Variants of a minibinder against leucyl/phenylalanyl-tRNA--protein transferase

The binder covered a surface of bacterial leucyl/phenylalanyl-tRNA--protein transferase formed by the N-terminal loop and helix, a neighbouring strand and a helix near the C-terminus. Nonpolar side chains lay alongside several charged ones on this surface. The binder was a helical protein of 87 residues. All structures and changes in binding were computed, and none was measured.

Target sequence: MSRRRPPLTPEIVLLGYRAGVFPMDDHGEIAWFSPDPRCIFELDRFNASRSLRKTIQRGVFEVRINSSFRQVVDACADRDDGTWISAEIKRVYCKLFEWGLAHSVETWRAGALAGGLYGVAIGGAFFGESMFHRATDASKVAMAALVERLRERDFQLLDAQWITPHLESLGATEISRDEYLTRLESAINLSCRFA

Starting binder sequence: MEEGKEQVRAAGNFFFYIADQDGVDEEIVDYHQDRIERMIDEARNPEELEEAKQDLARLIHEGAHLSVIGEGSKQALRRALRLLLGM

The two are predicted to dock like this:
């Protein structure tokens, strides 16, 4: 009987990102994806609608970074389309958080977690993994805060894997895999710090 | 020395994940995975670890030319090879 693959580790995941791929659980096994085209955000083209800008200006949500990473990952995994976030993936990404390489951006209202996102930072690249919301606009506010932070810290690449109508409404676009890999090489060689 | 082993080990396991998912024969993957893991575990100095690294680099290079390996995976393997050789 053939030997089973070794367990997923933070080191393997980091190498995957640098090689242009990312892992997902697919029916109990880890599979690696390199989309063509690849969804990214141009940081200067993030689109905050007038309604979103009003929500931010009114201070409806308090934004926090890295205060409840595990809760964010759990909330993302609990979504109907979050089944690719297995226990193994949660464990590895929580380890990456302990290493200072994974991060969460959270929106809080009245002391309760209302939404958020998590991802991984390598050099000047941020790989957005997943987001969730429990209140209208909560994940969009988290995205706006993420983009602002990435701009402040001179990041060059915000990866979002595959485009959706939701991401497109926020200004996401698609580039070819070849262009993605070119940008990735440049970005991961920078010395940016997210937190 | 232990950090270097972990980096080579991660590159090897990444390659074996890709080879397996893209359909390289399980017995071939298992044979080389066992061999590379042994070389890494048994390396006593940087020269012996470099031997494991160069063997792994050869495997990744050959894998990037296999028809069973998808184009996105080939690109990932070529990048992984550069990262490995730059360690």
């Amino acid at each position: 009987m053939s030997r089973r693959r070794p367990p997923l580790t933070p080191e393997i995941v980091l190498l995957g990102y640098r090689a242009g791929v990312f892992p997902m659980d697919d029916h109990g096994e880890i599979a690696w994806f390199s989309p063509d085209p690849r969804c990214i955000f141009e940081l200067d083209r993030f689109n905050a609608s007038r309604s979103l800008r009003k929500t931010i200006q009114r201070g409806v949500f308090e934004v926090r970074i890295n205060s409840s990473f595990r809760q964010v990952v759990d909330a993302c995994a609990d979504r109907d389309d979050g089944t690719w976030i297995s226990a193994e993936i949660k464990r590895v990404y929580c380890k990456l958080f302990e290493w200072g390489l994974a991060h969460s951006v959270e929106t809080w209202r009245a002391g309760a977690l209302a939404g958020g996102l998590y991802g991984v930072a390598i050099g000047g690249a941020f790989f957005g993994e997943s987001m969730f919301h429990r209140a209208t606009d909560a994940s969009k506010v988290a995205m706006a805060a993420l983009v602002e932070r990435l701009r402040e810290r001179d990041f060059q690449l915000l990866d979002a894997q595959w485009i959706t109508p939701h991401l497109e409404s926020l200004g996401a676009t698609e580039i070819s895999r070849d262009e993605y890999l070119t940008r990735l090489e440049s970005a991961i060689n920078l010395s940016c710090r997210f937190a | 020395m232990e950090e270097g082993k972990e980096q080579v080990r991660a590159a090897g396991n990444f390659f074996f994940y890709i080879a397996d998912q893209d359909g390289v024969d399980e017995e071939i993957v298992d044979y080389h995975q066992d061999r590379i893991e042994r070389m890494i575990d048994e390396a006593r100095n940087p020269e012996e670890l470099e031997e494991a690294k160069q063997d792994l680099a050869r495997l990744i290079h050959e894998g990037a030319h296999l028809s069973v390996i998808g184009e996105g995976s080939k690109q990932a393997l070529r990048r992984a090879l550069r990262l490995l050789l730059g360690m």

Each trial mutated the best design so far, called the baseline, and was compared with it. All mutations were in the binder.

In trial 1, F14A and Q21Y, engineered into the starting design, were predicted to loosen binding greatly. In the binder's first helix, F14 had rested against target L15, G16, A19, V21 and W32, while Q21 had hydrogen-bonded to the backbone of target W32. The variant could not be placed reliably. Alanine may have left the nonpolar patch uncovered, but the two effects were not separated.

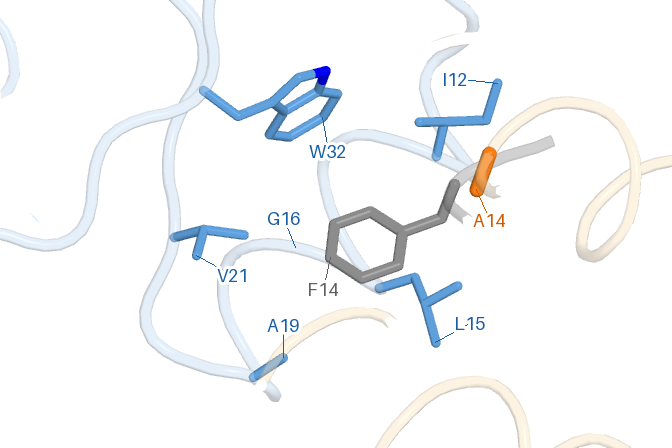
F14A is shown with the old side chain in gray, the new one in orange and target residues, including L15, V21 and W32, in blue. Dashes in these pictures mark polar contacts in a single prediction; the text follows the consensus of the predictions, so the two can differ.

The F14L variant of trial 2 was predicted to bind much more strongly. Leucine retained target L15 and W32 and reached I12, while giving up G16, A19 and V21; binder I18 also lost contact with W32. A branched aliphatic side chain apparently fitted this patch better than a flat ring. F14L was carried forward.

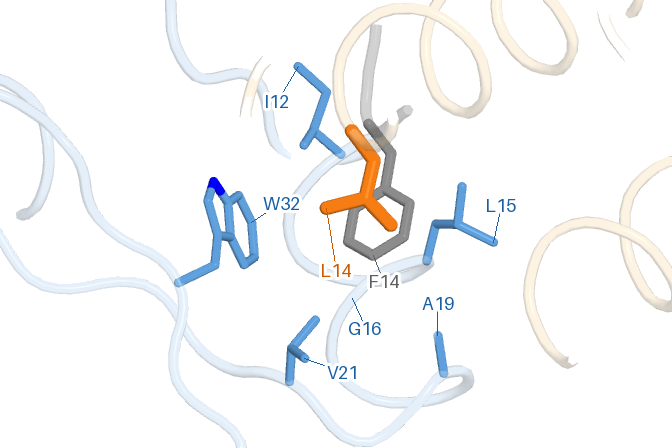
F14L is shown beside target I12, L15 and W32.

Introduced in trial 3, E6K and R79D were a large setback for predicted binding. Binder E6 had sat near the like-charged target E11. R79, in the binder's fourth helix, had hydrogen-bonded to the backbone of target R18, lain against A19 and L181, and formed a salt bridge with E185. No dependable complex emerged, although repulsion between the new aspartate and E185 was a plausible contributor.

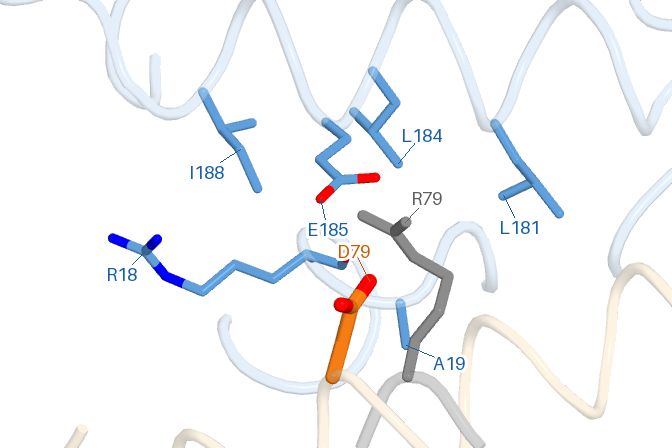
R79D is shown with target R18, A19, L181 and E185.

Built into the baseline in trial 4, Y17F and R79Y sharply loosened modelled binding. Y17, in the binder's first helix, had contacted target R5, I30 and W32 and hydrogen-bonded to the P6 backbone. Phenylalanine lacked the hydroxyl for that bond, and tyrosine at position 79 lacked the charge for a salt bridge. Either could have mattered, and the variant's placement was uncertain.

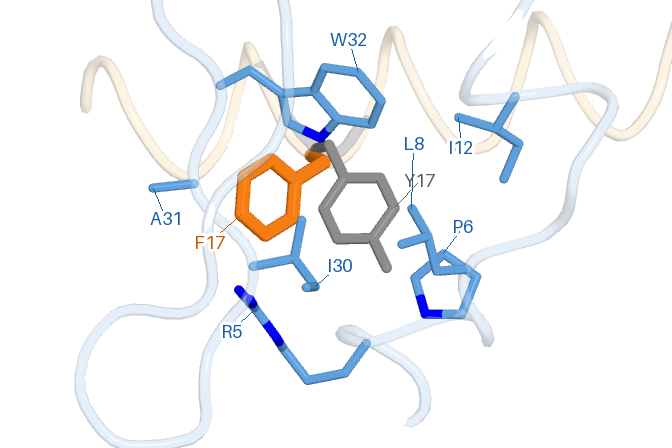
Y17F is shown near target P6, I30 and W32, with the variant superimposed on the earlier design's pose.

In trial 5, the variant carrying E6I and E26N was expected to bind far more strongly. Isoleucine packed against target E11, presumably relieving the repulsion between two glutamates. In the binder's second helix, E26 had only grazed target S2, and N26 made no lasting contact. Elsewhere, binder Y17 gained a hydrogen bond to the backbone of target L8, and binder D34 lost its salt bridge with target R3. Neither mutation was tested alone, and both entered the baseline.

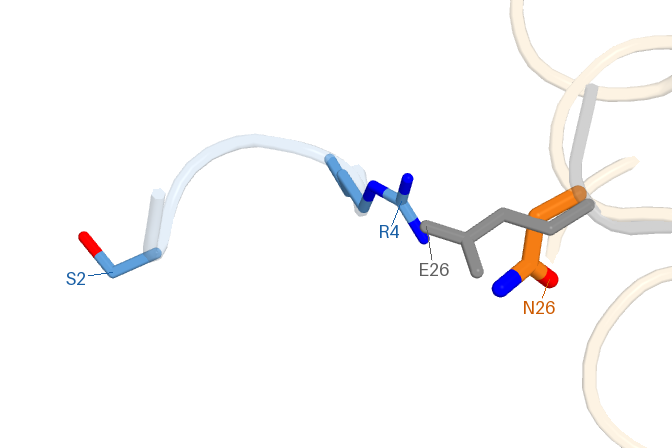
E26N is shown with target S2 and R4.

Introduced together in trial 6, L14F and Q75S were a major setback for computed binding. The restored phenylalanine exchanged target I12 for V21. Q75, in the binder's fourth helix, had hydrogen-bonded to target R177 and D178 and packed against L181, whereas the shorter serine merely brushed L181. New contacts from binder I18 and Q21 to target W32 and A31, respectively, did not compensate. Trial 2 suggested that phenylalanine contributed to the loss.

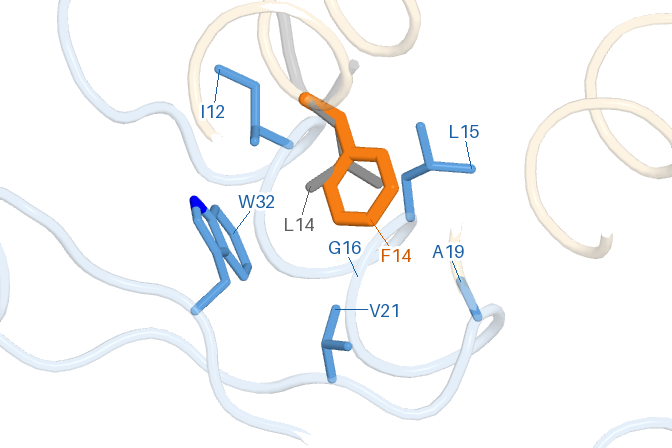
L14F is shown among target I12, L15, V21 and W32.

Engineered into the baseline in trial 7, A10F was predicted to weaken binding severely. A10, in the binder's first helix, had sat against target E11 and I12. The variant had no well-defined binding mode, possibly because a ring could not fit where a methyl group had been.

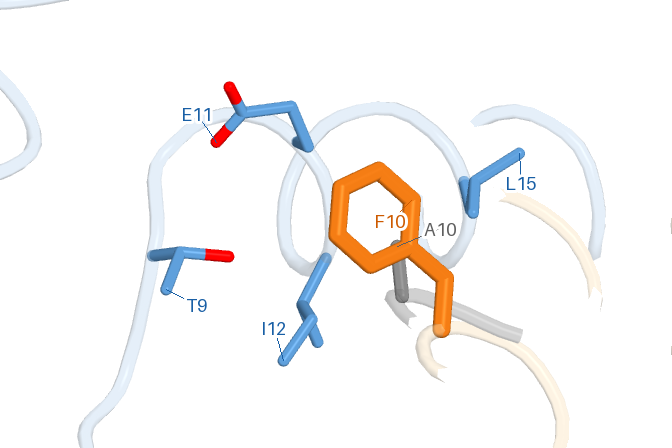
A10F is shown beside target T9, E11, I12 and L15.

The R79K variant of trial 8 probably bound less strongly, according to the prediction. Lysine preserved the salt bridge with target E185 and the packing against A19 and L181, but lost the hydrogen bond to the R18 backbone. Binder Y17 also lost its bond to target L8. Arginine's guanidinium group thus seemed to supply more than positive charge.

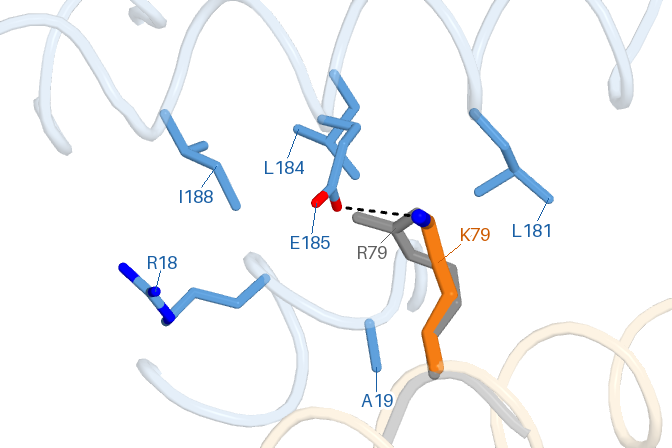
R79K is shown near target R18, A19, L181 and E185.

In trial 9, introducing N26V and R79E set predicted binding far back. Binder N26 had held no stable contact, whereas the mutation at position 79 reversed the charge that had paired with target E185. Repulsion was again plausible, but the complex was too uncertain to confirm it.

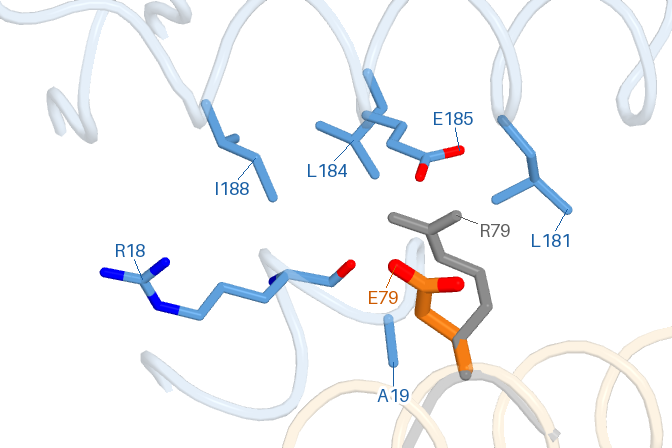
R79E is shown with target R18, L181 and E185.

Placed in the baseline in trial 10, N13L and R79L greatly loosened computed binding. Binder N13 had lain against target P6 and I12. Leucine at position 79 could offer neither arginine's salt bridge nor its side-chain hydrogen bond. No reliable arrangement was obtained, and each mutation's share remained unknown.

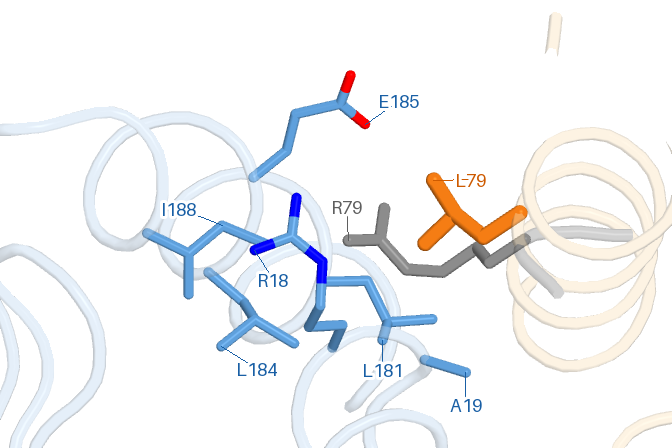
R79L is shown beside target A19, L181 and E185.

The variant of trial 11, carrying Y17M and A80L, was predicted to bind more strongly. Methionine kept the packing against target I30 and W32 but gave up tyrosine's hydrogen bonds to the P6 and L8 backbone. Binder position 80 only skimmed target A19, before and after. Binder I18 regained target W32, and binder M87 reached target L15. This added nonpolar contact may have outweighed the lost bonds, though neither mutation could be credited alone. Both were carried forward.

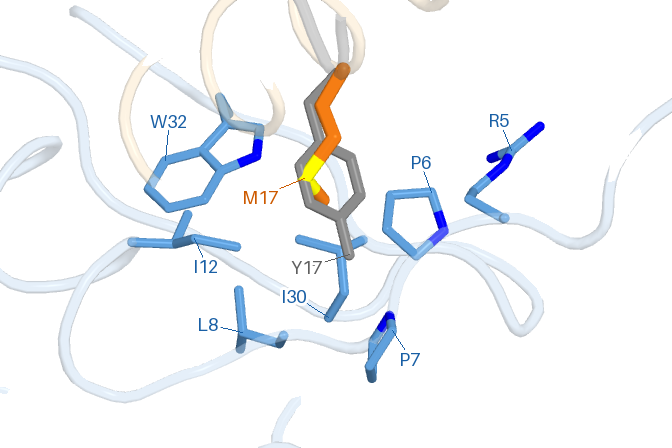
Y17M is shown with target P6, L8, I30 and W32.

Introduced in trial 12, L14I and L83M were a setback for modelled binding. Isoleucine kept target L15 and W32 but lost I12. In the binder's fourth helix, methionine kept target R18 but exchanged L15 for A19. Binder M17 also lost target I30. Since both mutations preserved nonpolar character, side-chain shape appeared to matter.

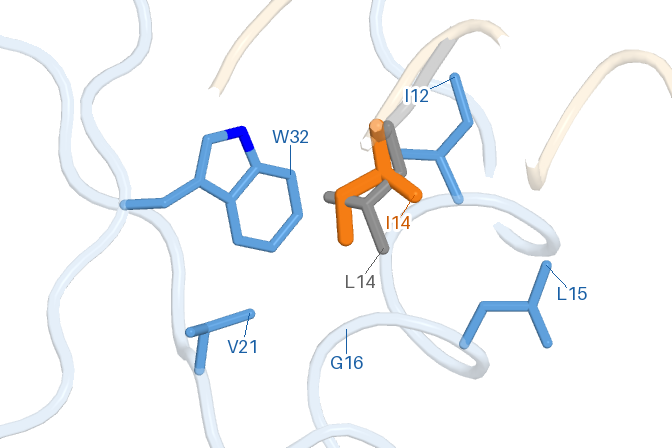
L14I is shown near target I12, L15 and W32.

Engineered into the baseline in trial 13, I6K and Q21Y were expected to loosen binding. Lysine stayed against target E11 and added a salt bridge to it. Tyrosine hydrogen-bonded to target D26 and touched A31, replacing glutamine's packing and backbone hydrogen bond with W32. Those W32 contacts may have been worth more than the new ones, although a cost from lysine could not be excluded.

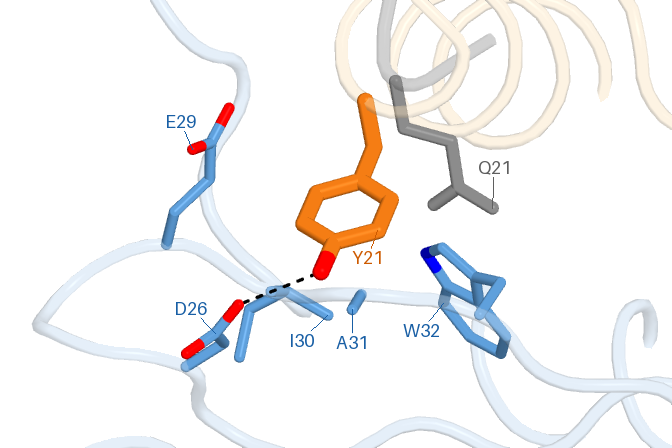
Q21Y is shown with target D26, A31 and W32.

In trial 14, the variant with L14W and M17F was predicted to bind far less strongly. Binder L14 and M17 had both packed against target W32 and its neighbours. Two larger, rigid rings may have crowded this patch, but no trustworthy pose was available to show it.

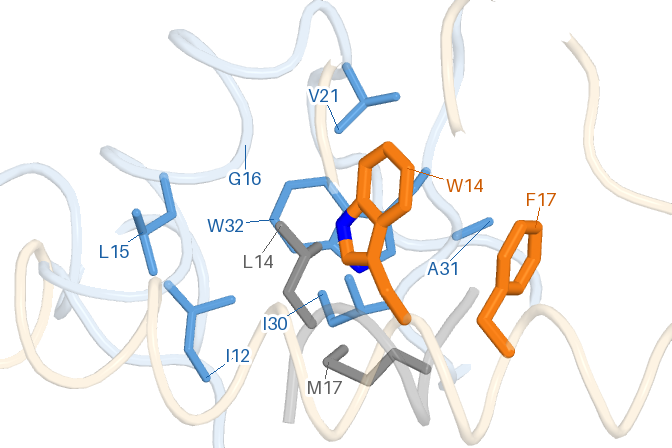
L14W and M17F are shown near target L15, I30 and W32, with the variant overlaid on the earlier design's pose.

Introduced in trial 15, D34E and Q75S were roughly neutral for predicted binding. Neither acid at binder position 34 engaged the target consistently. Serine lost the hydrogen bonds to target R177 and D178 and made only glancing contact with R177 and L181. Those bonds therefore seemed dispensable, which further implicated L14F in trial 6. The baseline was retained.

The best design overall came from trial 11 and carried E6I, F14L, Y17M, E26N and A80L. It was predicted to bind far more strongly than the starting design, with a confidently modelled interface.

Final binder sequence: MEEGKIQVRAAGNLFFMIADQDGVDNEIVDYHQDRIERMIDEARNPEELEEAKQDLARLIHEGAHLSVIGEGSKQALRRLLRLLLGM

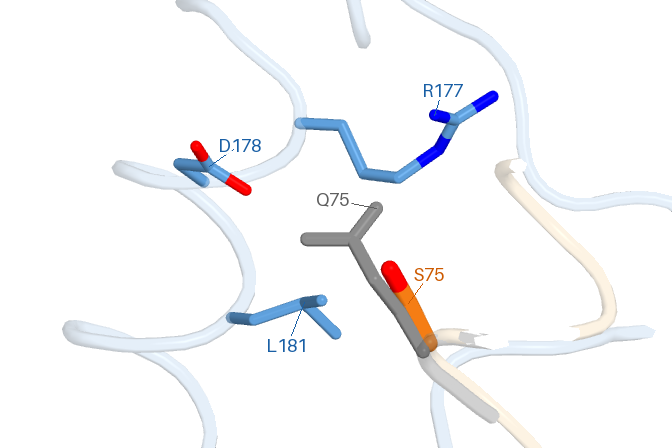
Q75S is shown with target R177, D178 and L181.



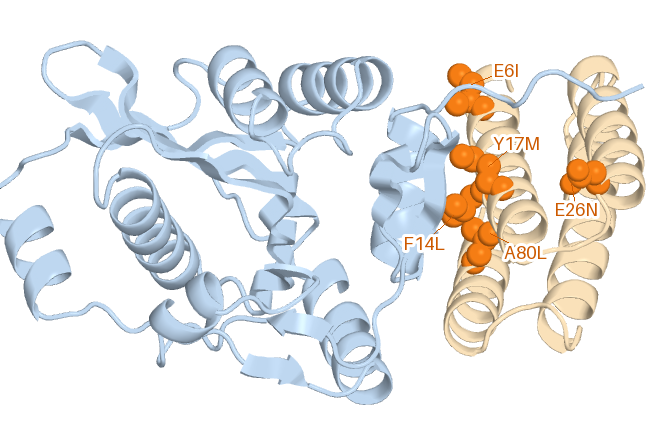
The final complex is shown with the target in pale blue, the binder in pale orange and side chains that differ from the start as orange spheres.

Overall, the predictions favored a first binder helix that presented nonpolar side chains of modest size to target I12, L15, I30 and W32. The clearest preferences were leucine at position 14 and alanine at 10, each over phenylalanine. Isoleucine at 6, methionine at 17 and a backbone-bonding glutamine at 21 were supported only by paired mutations. On the binder's fourth helix, the predictions favored arginine at 79, which engaged both target E185 and the R18 backbone, with leucine retained at 83; glutamine at 75 appeared less important. They argued against aromatic bulk at 10 or 14, against every tested replacement of R79 and, more tentatively, against an acidic side chain facing target E11.